A binder to this site has to cover aromatic and aliphatic side chains without stranding the charged groups that lie among them, on a surface built partly from helices and partly from loops. The target is an ATP-binding protein from the Terrabacteria group, possibly a single domain of it, and the binder is a 68-residue minibinder. The structures and outcomes here are all computed predictions, with no measured affinity behind them.

Target sequence: MILSISISKIFHVSKLILVCGPAAIGKSTFSNNYKKANSNELVKVIAADEVRKDMYGGYDKFPPNYNMLYVYKEMIKRAEEYRNKSDDVTVIFDTTMLYDERRLYFIRHLKNFDYFELILLKLHDYSACLERNKLRPKEKWVPENIILDMISHYEDPSYECKAHFNEIKEIYVD

Starting binder: MSDAVREIVERLERGEATLGEAEEAARKMSDDELREFLRALLSGKVDGNMRWLVMTVINRILAERAAQ

This is the structural model for those sequences.
Amino acid sequence: MILSISISKIFHVSKLILVCGPAAIGKSTFSNNYKKANSNELVKVIAADEVRKDMYGGYDKFPPNYNMLYVYKEMIKRAEEYRNKSDDVTVIFDTTMLYDERRLYFIRHLKNFDYFELILLKLHDYSACLERNKLRPKEKWVPENIILDMISHYEDPSYECKAHFNEIKEIYVD
Amino acid sequence: MSDAVREIVERLERGEATLGEAEEAARKMSDDELREFLRALLSGKVDGNMRWLVMTVINRILAERAAQ
């Protein structure tokens, strides 16, 4: 495989990793394990929950000016800032990304990364998301009907979507 | 589907409405329009937290009206 980067970036690879799955499936656990296993990489995790907390004052705060697209735009802005500061950064997006439209939205707005990876977290029994949610701090709880809705909308990528990624992994987290 | 419901649902799907704007639109709707709004939210591509929050607002408005 040839690194398809300009001569000015020889041996420097920036990476964008999208970690997909319903709430409480284990996206933050994946991100923490990635950082530990790749301690030689500059890794930045951008979690939608944390960005939303920063913007609106708490995990459970949804004021009248709340808009989820504003959270996504801030995540993109932070990823661009990390990318502009380093040719070697790995940015992990921790948000649900249950279907192709959301996955492609992020990829299309972050074209200046060199390598794109899609991680599909999976379970043989998604009811585990409901149990894992109960183990989270109360301010991070997601109502169970919302988790069930997320599970029902969780889709494998189409061939068209897959074409935008250098690597796609399915990881069972039972 | 009424024009009012279609307009706000499309804005929510595009990420072009805040929670407050959705509430403002909902408060101008009839009860029948609010039920249309709930159905559209359930079948649409509005992101999960926003969908749930707007449905909660709609149900609160309906409950307030039933108590009057």

At the start, binder residues 15 to 20 hydrogen-bond to the target loop spanning Pro64 to Asn67. Binder Asp47 pairs with target Arg102. From binder helix 4, Arg51 pairs with target Asp149, Trp52 rests on Asn145 and Ile146, and Leu53 lies against Phe62 and Tyr66. This design is the first running best, and all mutations are in the binder.

## Mutant 1: positions 15 and 18

With Gly15→Val and Thr18→Leu, the modelled interface deteriorates sharply, and no reliable binding arrangement emerges. In the starting binder loop, the Gly15 backbone hydrogen-bonds to target Asn67, while Thr18 bonds to the backbone of Pro64 and touches Asn65 and Tyr70. Leucine has no hydroxyl to offer, and valine restricts a backbone that glycine leaves flexible. Either could be responsible, and neither is kept.

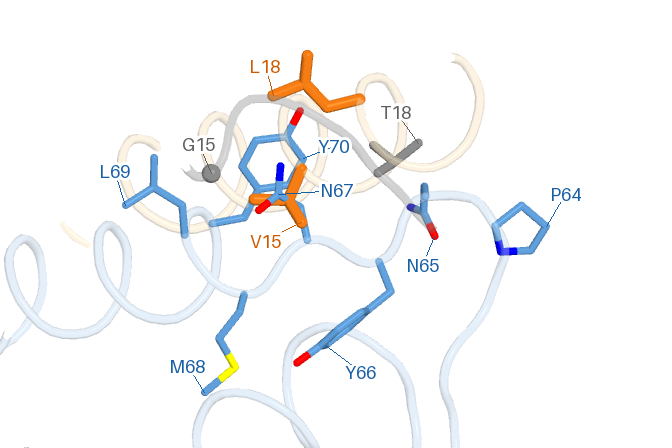
Gly15→Val and Thr18→Leu laid onto the earlier pose by target residues Pro64 to Tyr70, with old side chains gray, new ones orange and target residues blue. The close-ups each come from a single predicted structure, whose polar contacts are dashed; the discussion ignores those that don't recur across predictions.

## Mutant 2: positions 22 and 48

Ala22→Val with Gly48→Pro raises predicted affinity, and the pair enters the running best. Position 22, in helix 2, makes no lasting target contact in either form. At the start of helix 4, Pro48 meets target Met150, where glycine had no stable contact, although binder Asp47 loses its hydrogen bond to Tyr99. Proline may add nonpolar contact and steady the helix start, but a contribution from Val22 cannot be excluded.

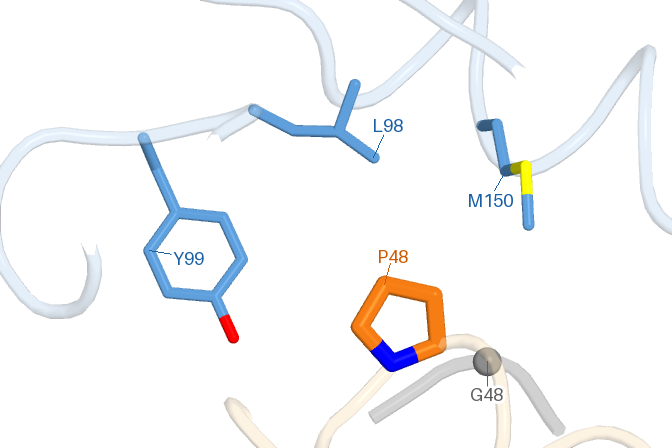
Gly48→Pro beside target Leu98, Tyr99 and Met150.

## Mutant 3: positions 16 and 53

Predicted affinity falls steeply with Glu16→Arg and Leu53→Lys, which are discarded. The binder can no longer be placed with confidence. Glu16 only grazed target Asn67, whereas Leu53 lay against Phe62 and Tyr66. Burying a charge against those rings is the likelier problem, though the charge reversal at 16 is not tested alone.

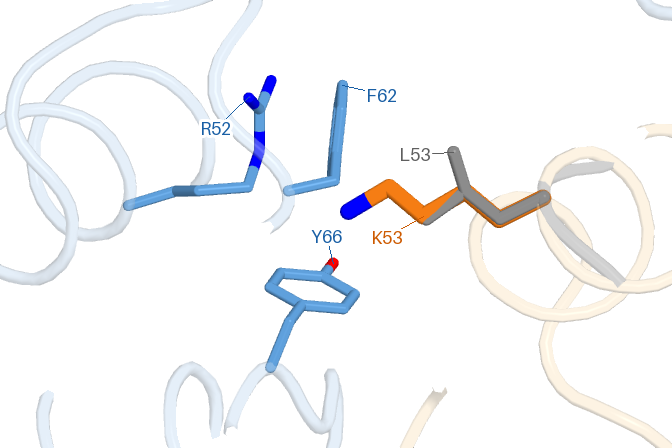
Leu53→Lys laid onto the earlier pose near target Arg52, Phe62 and Tyr66.

## Mutant 4: positions 49 and 53

Asn49→Lys and Leu53→His also bring a large fall in predicted affinity, with no dependable pose, and are dropped. Asn49, in helix 4, had only glancing contact with target Met68, Tyr72 and Met150. Lysine brings a charge to that largely nonpolar neighbourhood, while histidine puts a polar ring where leucine met Phe62 and Tyr66. Both may be costly.

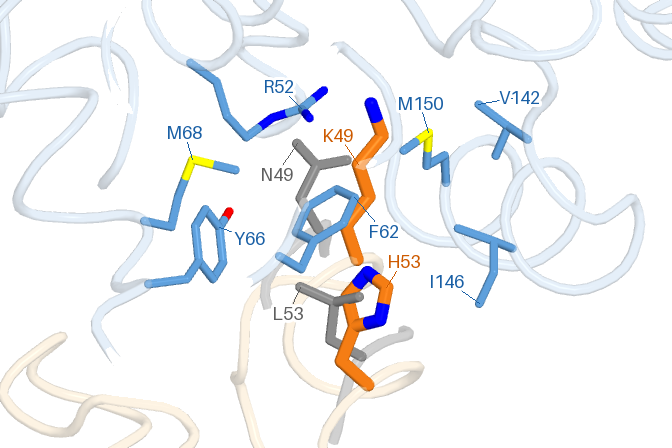
Asn49→Lys and Leu53→His among target residues including Phe62, Tyr66, Met68 and Met150.

## Mutant 5: position 47

The modelled interface deteriorates with Asp47→Glu, so aspartate stays. From its loop, Asp47 touched target Met68 and Tyr72, hydrogen-bonded to Tyr72 and formed a salt bridge with Arg102. Glutamate keeps only the Met68 contact. Its extra methylene probably carries the carboxylate out of position, a loss not offset by new packing of binder Leu19 against Pro64 and Arg51 against Asp149.

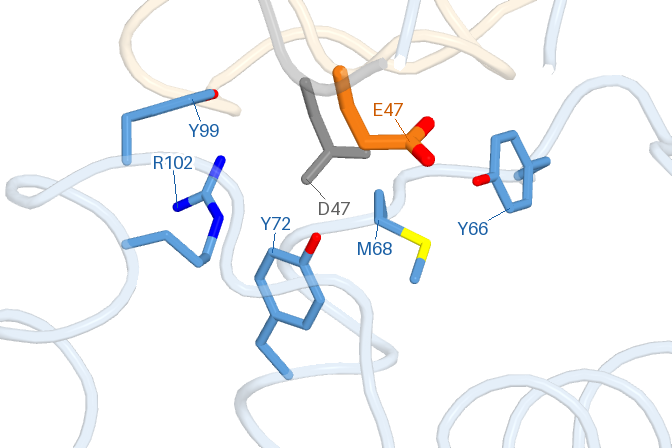
Asp47→Glu near target Met68, Tyr72, Tyr99 and Arg102.

## Mutant 6: positions 45 and 48

Lys45→Gln and Pro48→Arg lift predicted affinity and give a new running best. Loop residue 45 surrenders its salt bridge to target Glu155, and Arg48 takes over that partner while lying against Tyr99 and His153 instead of Met150. Arginine suits such a spot because its flat, charged tip can both rest on rings and pair with a carboxylate.

The whole binder also shifts. Its Leu42 reaches target Asp149, Arg51 hydrogen-bonds to His153, and Trp52 meets Leu98. In exchange, binder Gly15 and Ala17 release Asn67, and Thr18 releases Pro64.

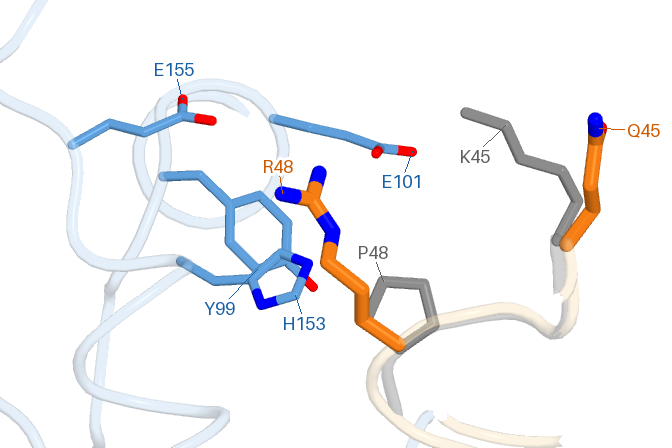
Pro48→Arg and Lys45→Gln near target Tyr99, Glu101, His153 and Glu155, with the old binder laid onto the new pose.

## Mutant 7: position 48

Arg48→Lys lowers predicted affinity severely and is not adopted. Lysine still touches target Tyr99 and His153 but misses the Glu155 salt bridge, and binder Arg60 loses its hydrogen bond to the backbone of target Asp60. Positive charge alone seems insufficient here, perhaps because lysine lacks arginine's reach and broad hydrogen-bonding head.

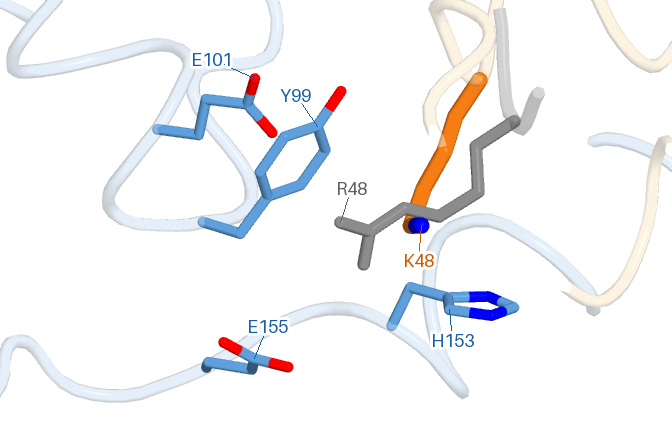
Arg48→Lys beside target Tyr99, Glu101, His153 and Glu155.

## Mutant 8: position 49

With Asn49→Tyr, predicted affinity drops far below the running best, and the model finds no convincing placement. In the shifted pose, Asn49 hydrogen-bonds to target Tyr99. A large ring probably cannot fit there while preserving that bond. Asparagine is retained.

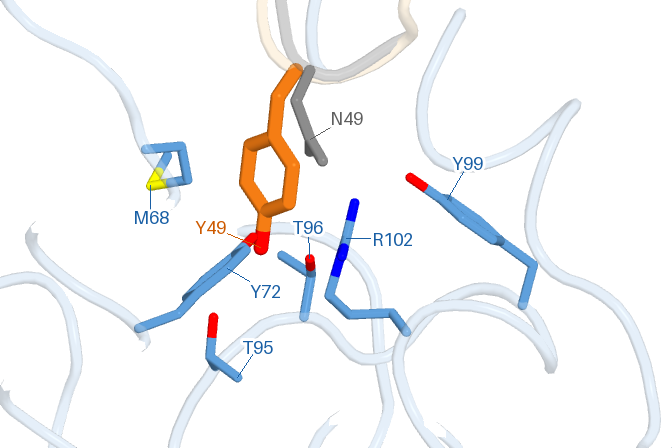
Asn49→Tyr laid onto the earlier pose near target Met68, Tyr72, Tyr99 and Arg102.

## Mutant 9: positions 19 and 51

The modelled interface deteriorates greatly under Leu19→Asn and Arg51→Ala, and both are set aside. Leu19, in helix 2, covered target Phe62 and bonded backbone to backbone with Pro64. Asn19 instead hydrogen-bonds to the backbones of Phe62 and Tyr66 and touches Pro64 and Tyr66. Ala51 loses both the Asp149 salt bridge and the His153 hydrogen bond.

The binder moves, recovering its early loop bonds to Asn67 and Pro64 but losing the contacts of Leu42 with Asp149, Arg48 with Glu155 and Trp52 with Leu98. The added hydrogen bonds appear a poor trade, though the cost cannot be divided between the mutations.

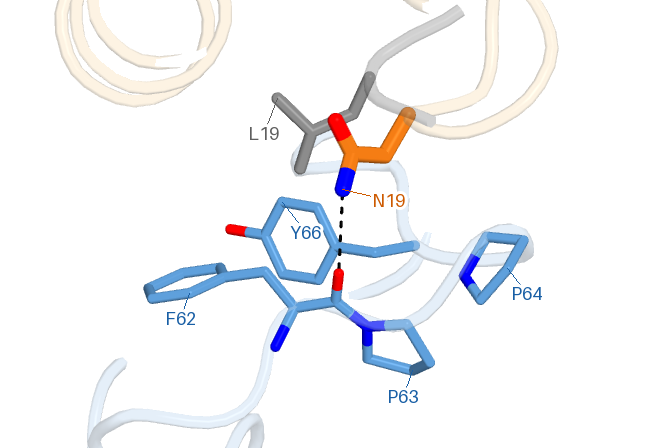
Leu19→Asn against target Phe62, Pro63, Pro64 and Tyr66.

## Mutant 10: positions 19 and 42

Leu19→Phe with Leu42→Phe sends predicted affinity sharply down and leaves the pose unresolved. Leu19 sat against target Phe62, and Leu42, in helix 3, against Asp149. The rigid rings may crowd the interface or disturb the binder's own helix packing. Both leucines remain.

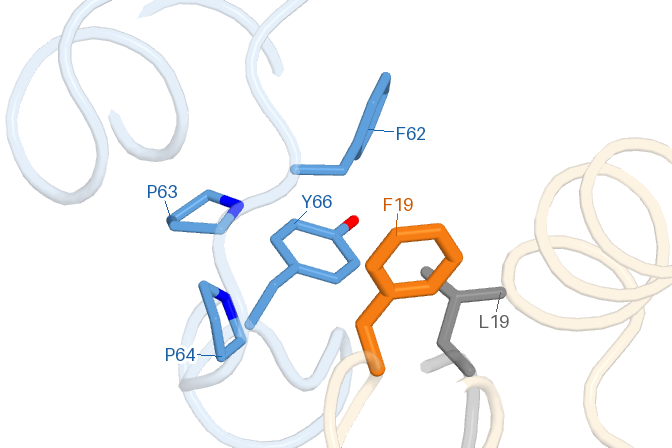
Leu19→Phe beside target Phe62, Pro63, Pro64 and Tyr66.

## Mutant 11: position 48

Predicted affinity falls with Arg48→Pro, so arginine stays. Proline returns to target Met150, abandoning Tyr99, His153 and Glu155. The pose shifts too, restoring the loop bonds to Asn67 and Pro64 and undoing the contacts that binder Leu42, Arg51 and Trp52 gained in mutant 6. Since Gln45 is still present, this points to Arg48 as the driver of that earlier shift and gain.

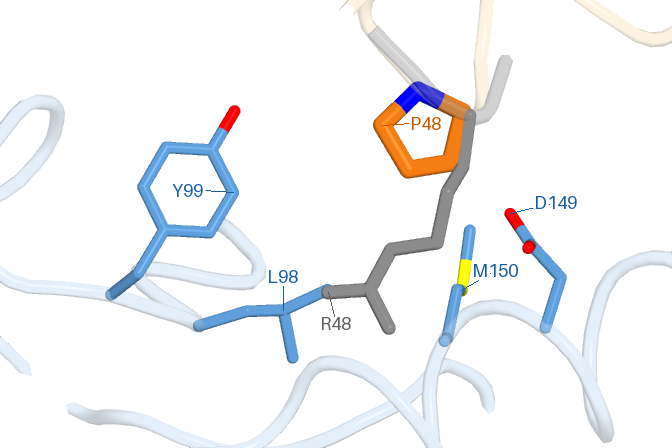
Arg48→Pro near target Leu98, Tyr99, Asp149 and Met150, with the old binder laid onto the new pose.

## Mutant 12: position 56

Thr56→Phe improves the modelled interface and joins the running best. Threonine, in helix 4, only brushed target Ile146. Phenylalanine extends to Asp60, Phe62 and Pro143, spanning two target loops. The gain plausibly comes from filling unused space with a ring that suits aromatic and proline neighbours.

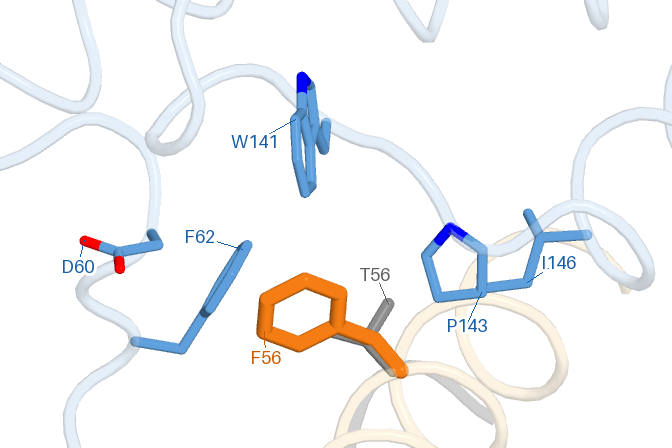
Thr56→Phe among target Asp60, Phe62, Trp141, Pro143 and Ile146.

## Mutant 13: positions 53 and 55

Leu53→Glu and Met55→Ala cause a steep loss of predicted affinity and are not carried forward. Glu53 still touches target Phe62 and Tyr66, but now sets a carboxylate against them, probably at a high cost in lost hydration. Ala55 keeps methionine's contact with Ile146 but not with Asn145. Binder Trp52 also loses its packing against Asp149, while Leu19 gains Tyr66. Either mutation may contribute to the fall.

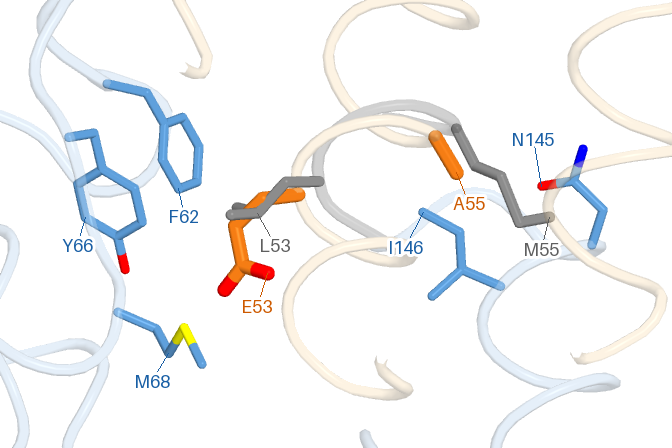
Leu53→Glu and Met55→Ala near target Phe62, Tyr66, Asn145 and Ile146.

## Mutant 14: position 53

Leu53→Ile leaves predicted affinity about level, and the running best keeps leucine. Isoleucine meets the same target rings, Phe62 and Tyr66, suggesting that nonpolar character matters more than exact branching. Binder Asn49 gains a hydrogen bond to Arg102, while Arg48 loses His153 and Glu155. That salt bridge can thus go without an evident net penalty, so it may not fully explain lysine's poor showing at 48.

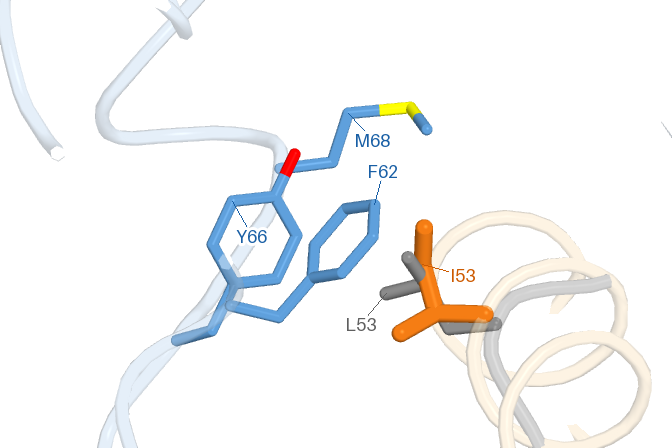
Leu53→Ile against target Phe62, Tyr66 and Met68.

## Mutant 15: position 52

The modelled interface deteriorates with Trp52→Ile, and tryptophan is kept. Its indole lay across target Leu98, Ile146, Asp149, Met150 and His153 and hydrogen-bonded to Asp149. Isoleucine reaches only Ile146. Binder Asn49 and Leu53 pick up Met68, and Phe56 exchanges Asp60 for Val142, but Leu42 leaves Asp149 and Arg48 leaves His153. A smaller hydrophobe apparently cannot replace the indole's breadth and hydrogen bond.

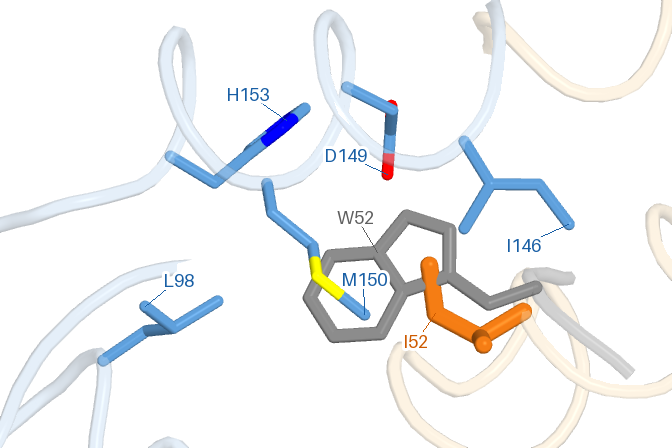
Trp52→Ile beside target Leu98, Ile146, Asp149, Met150 and His153.

## The resulting design

The best design overall is mutant 12, which differs from the start by Ala22→Val, Lys45→Gln, Gly48→Arg and Thr56→Phe. Its predicted affinity is far higher than the starting binder's, and its interface is modelled with confidence.

Final binder: MSDAVREIVERLERGEATLGEVEEAARKMSDDELREFLRALLSGQVDRNMRWLVMFVINRILAERAAQ

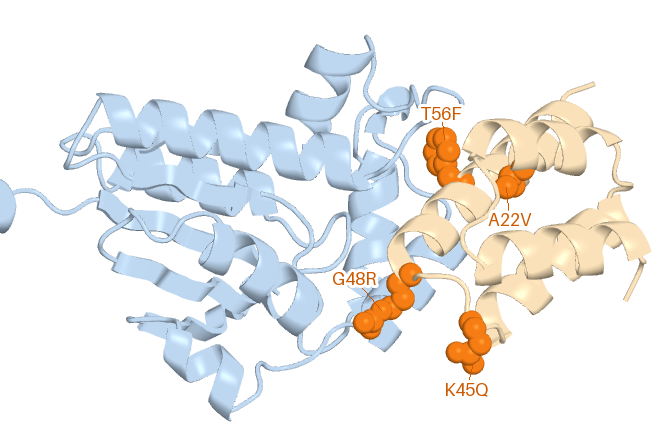
The final complex, with the target pale blue, the binder pale orange and side chains that differ from the start as orange spheres.

## What the predictions favor

Binder helix 4 carries most of the interface. The predictions favor arginine at 48 against target Tyr99, His153 and Glu155, tryptophan at 52 between Leu98 and the helix bearing Ile146 to His153, and phenylalanine at 56 against Phe62 and Pro143. Position 53 suits leucine or isoleucine over Phe62 and Tyr66, and 49 does better with asparagine than tyrosine. Aspartate is preferred to glutamate at 47, at least in the earlier pose.

Binder Leu19, Leu42, Arg51 and Met55 are worth keeping, although each was changed only alongside another residue. Untested supporting contacts come from the backbone of binder Gly20 to target Pro64, from Asn59 to Pro143 and Asn145, and from Arg60 to the Asp60 backbone.

The predictions argue against lysine at 48, a smaller hydrophobe at 52 and a bulky ring at 49. With less certainty, since the evidence comes from paired mutations, they also disfavor charged or polar side chains at 53 and larger rings at 19 and 42.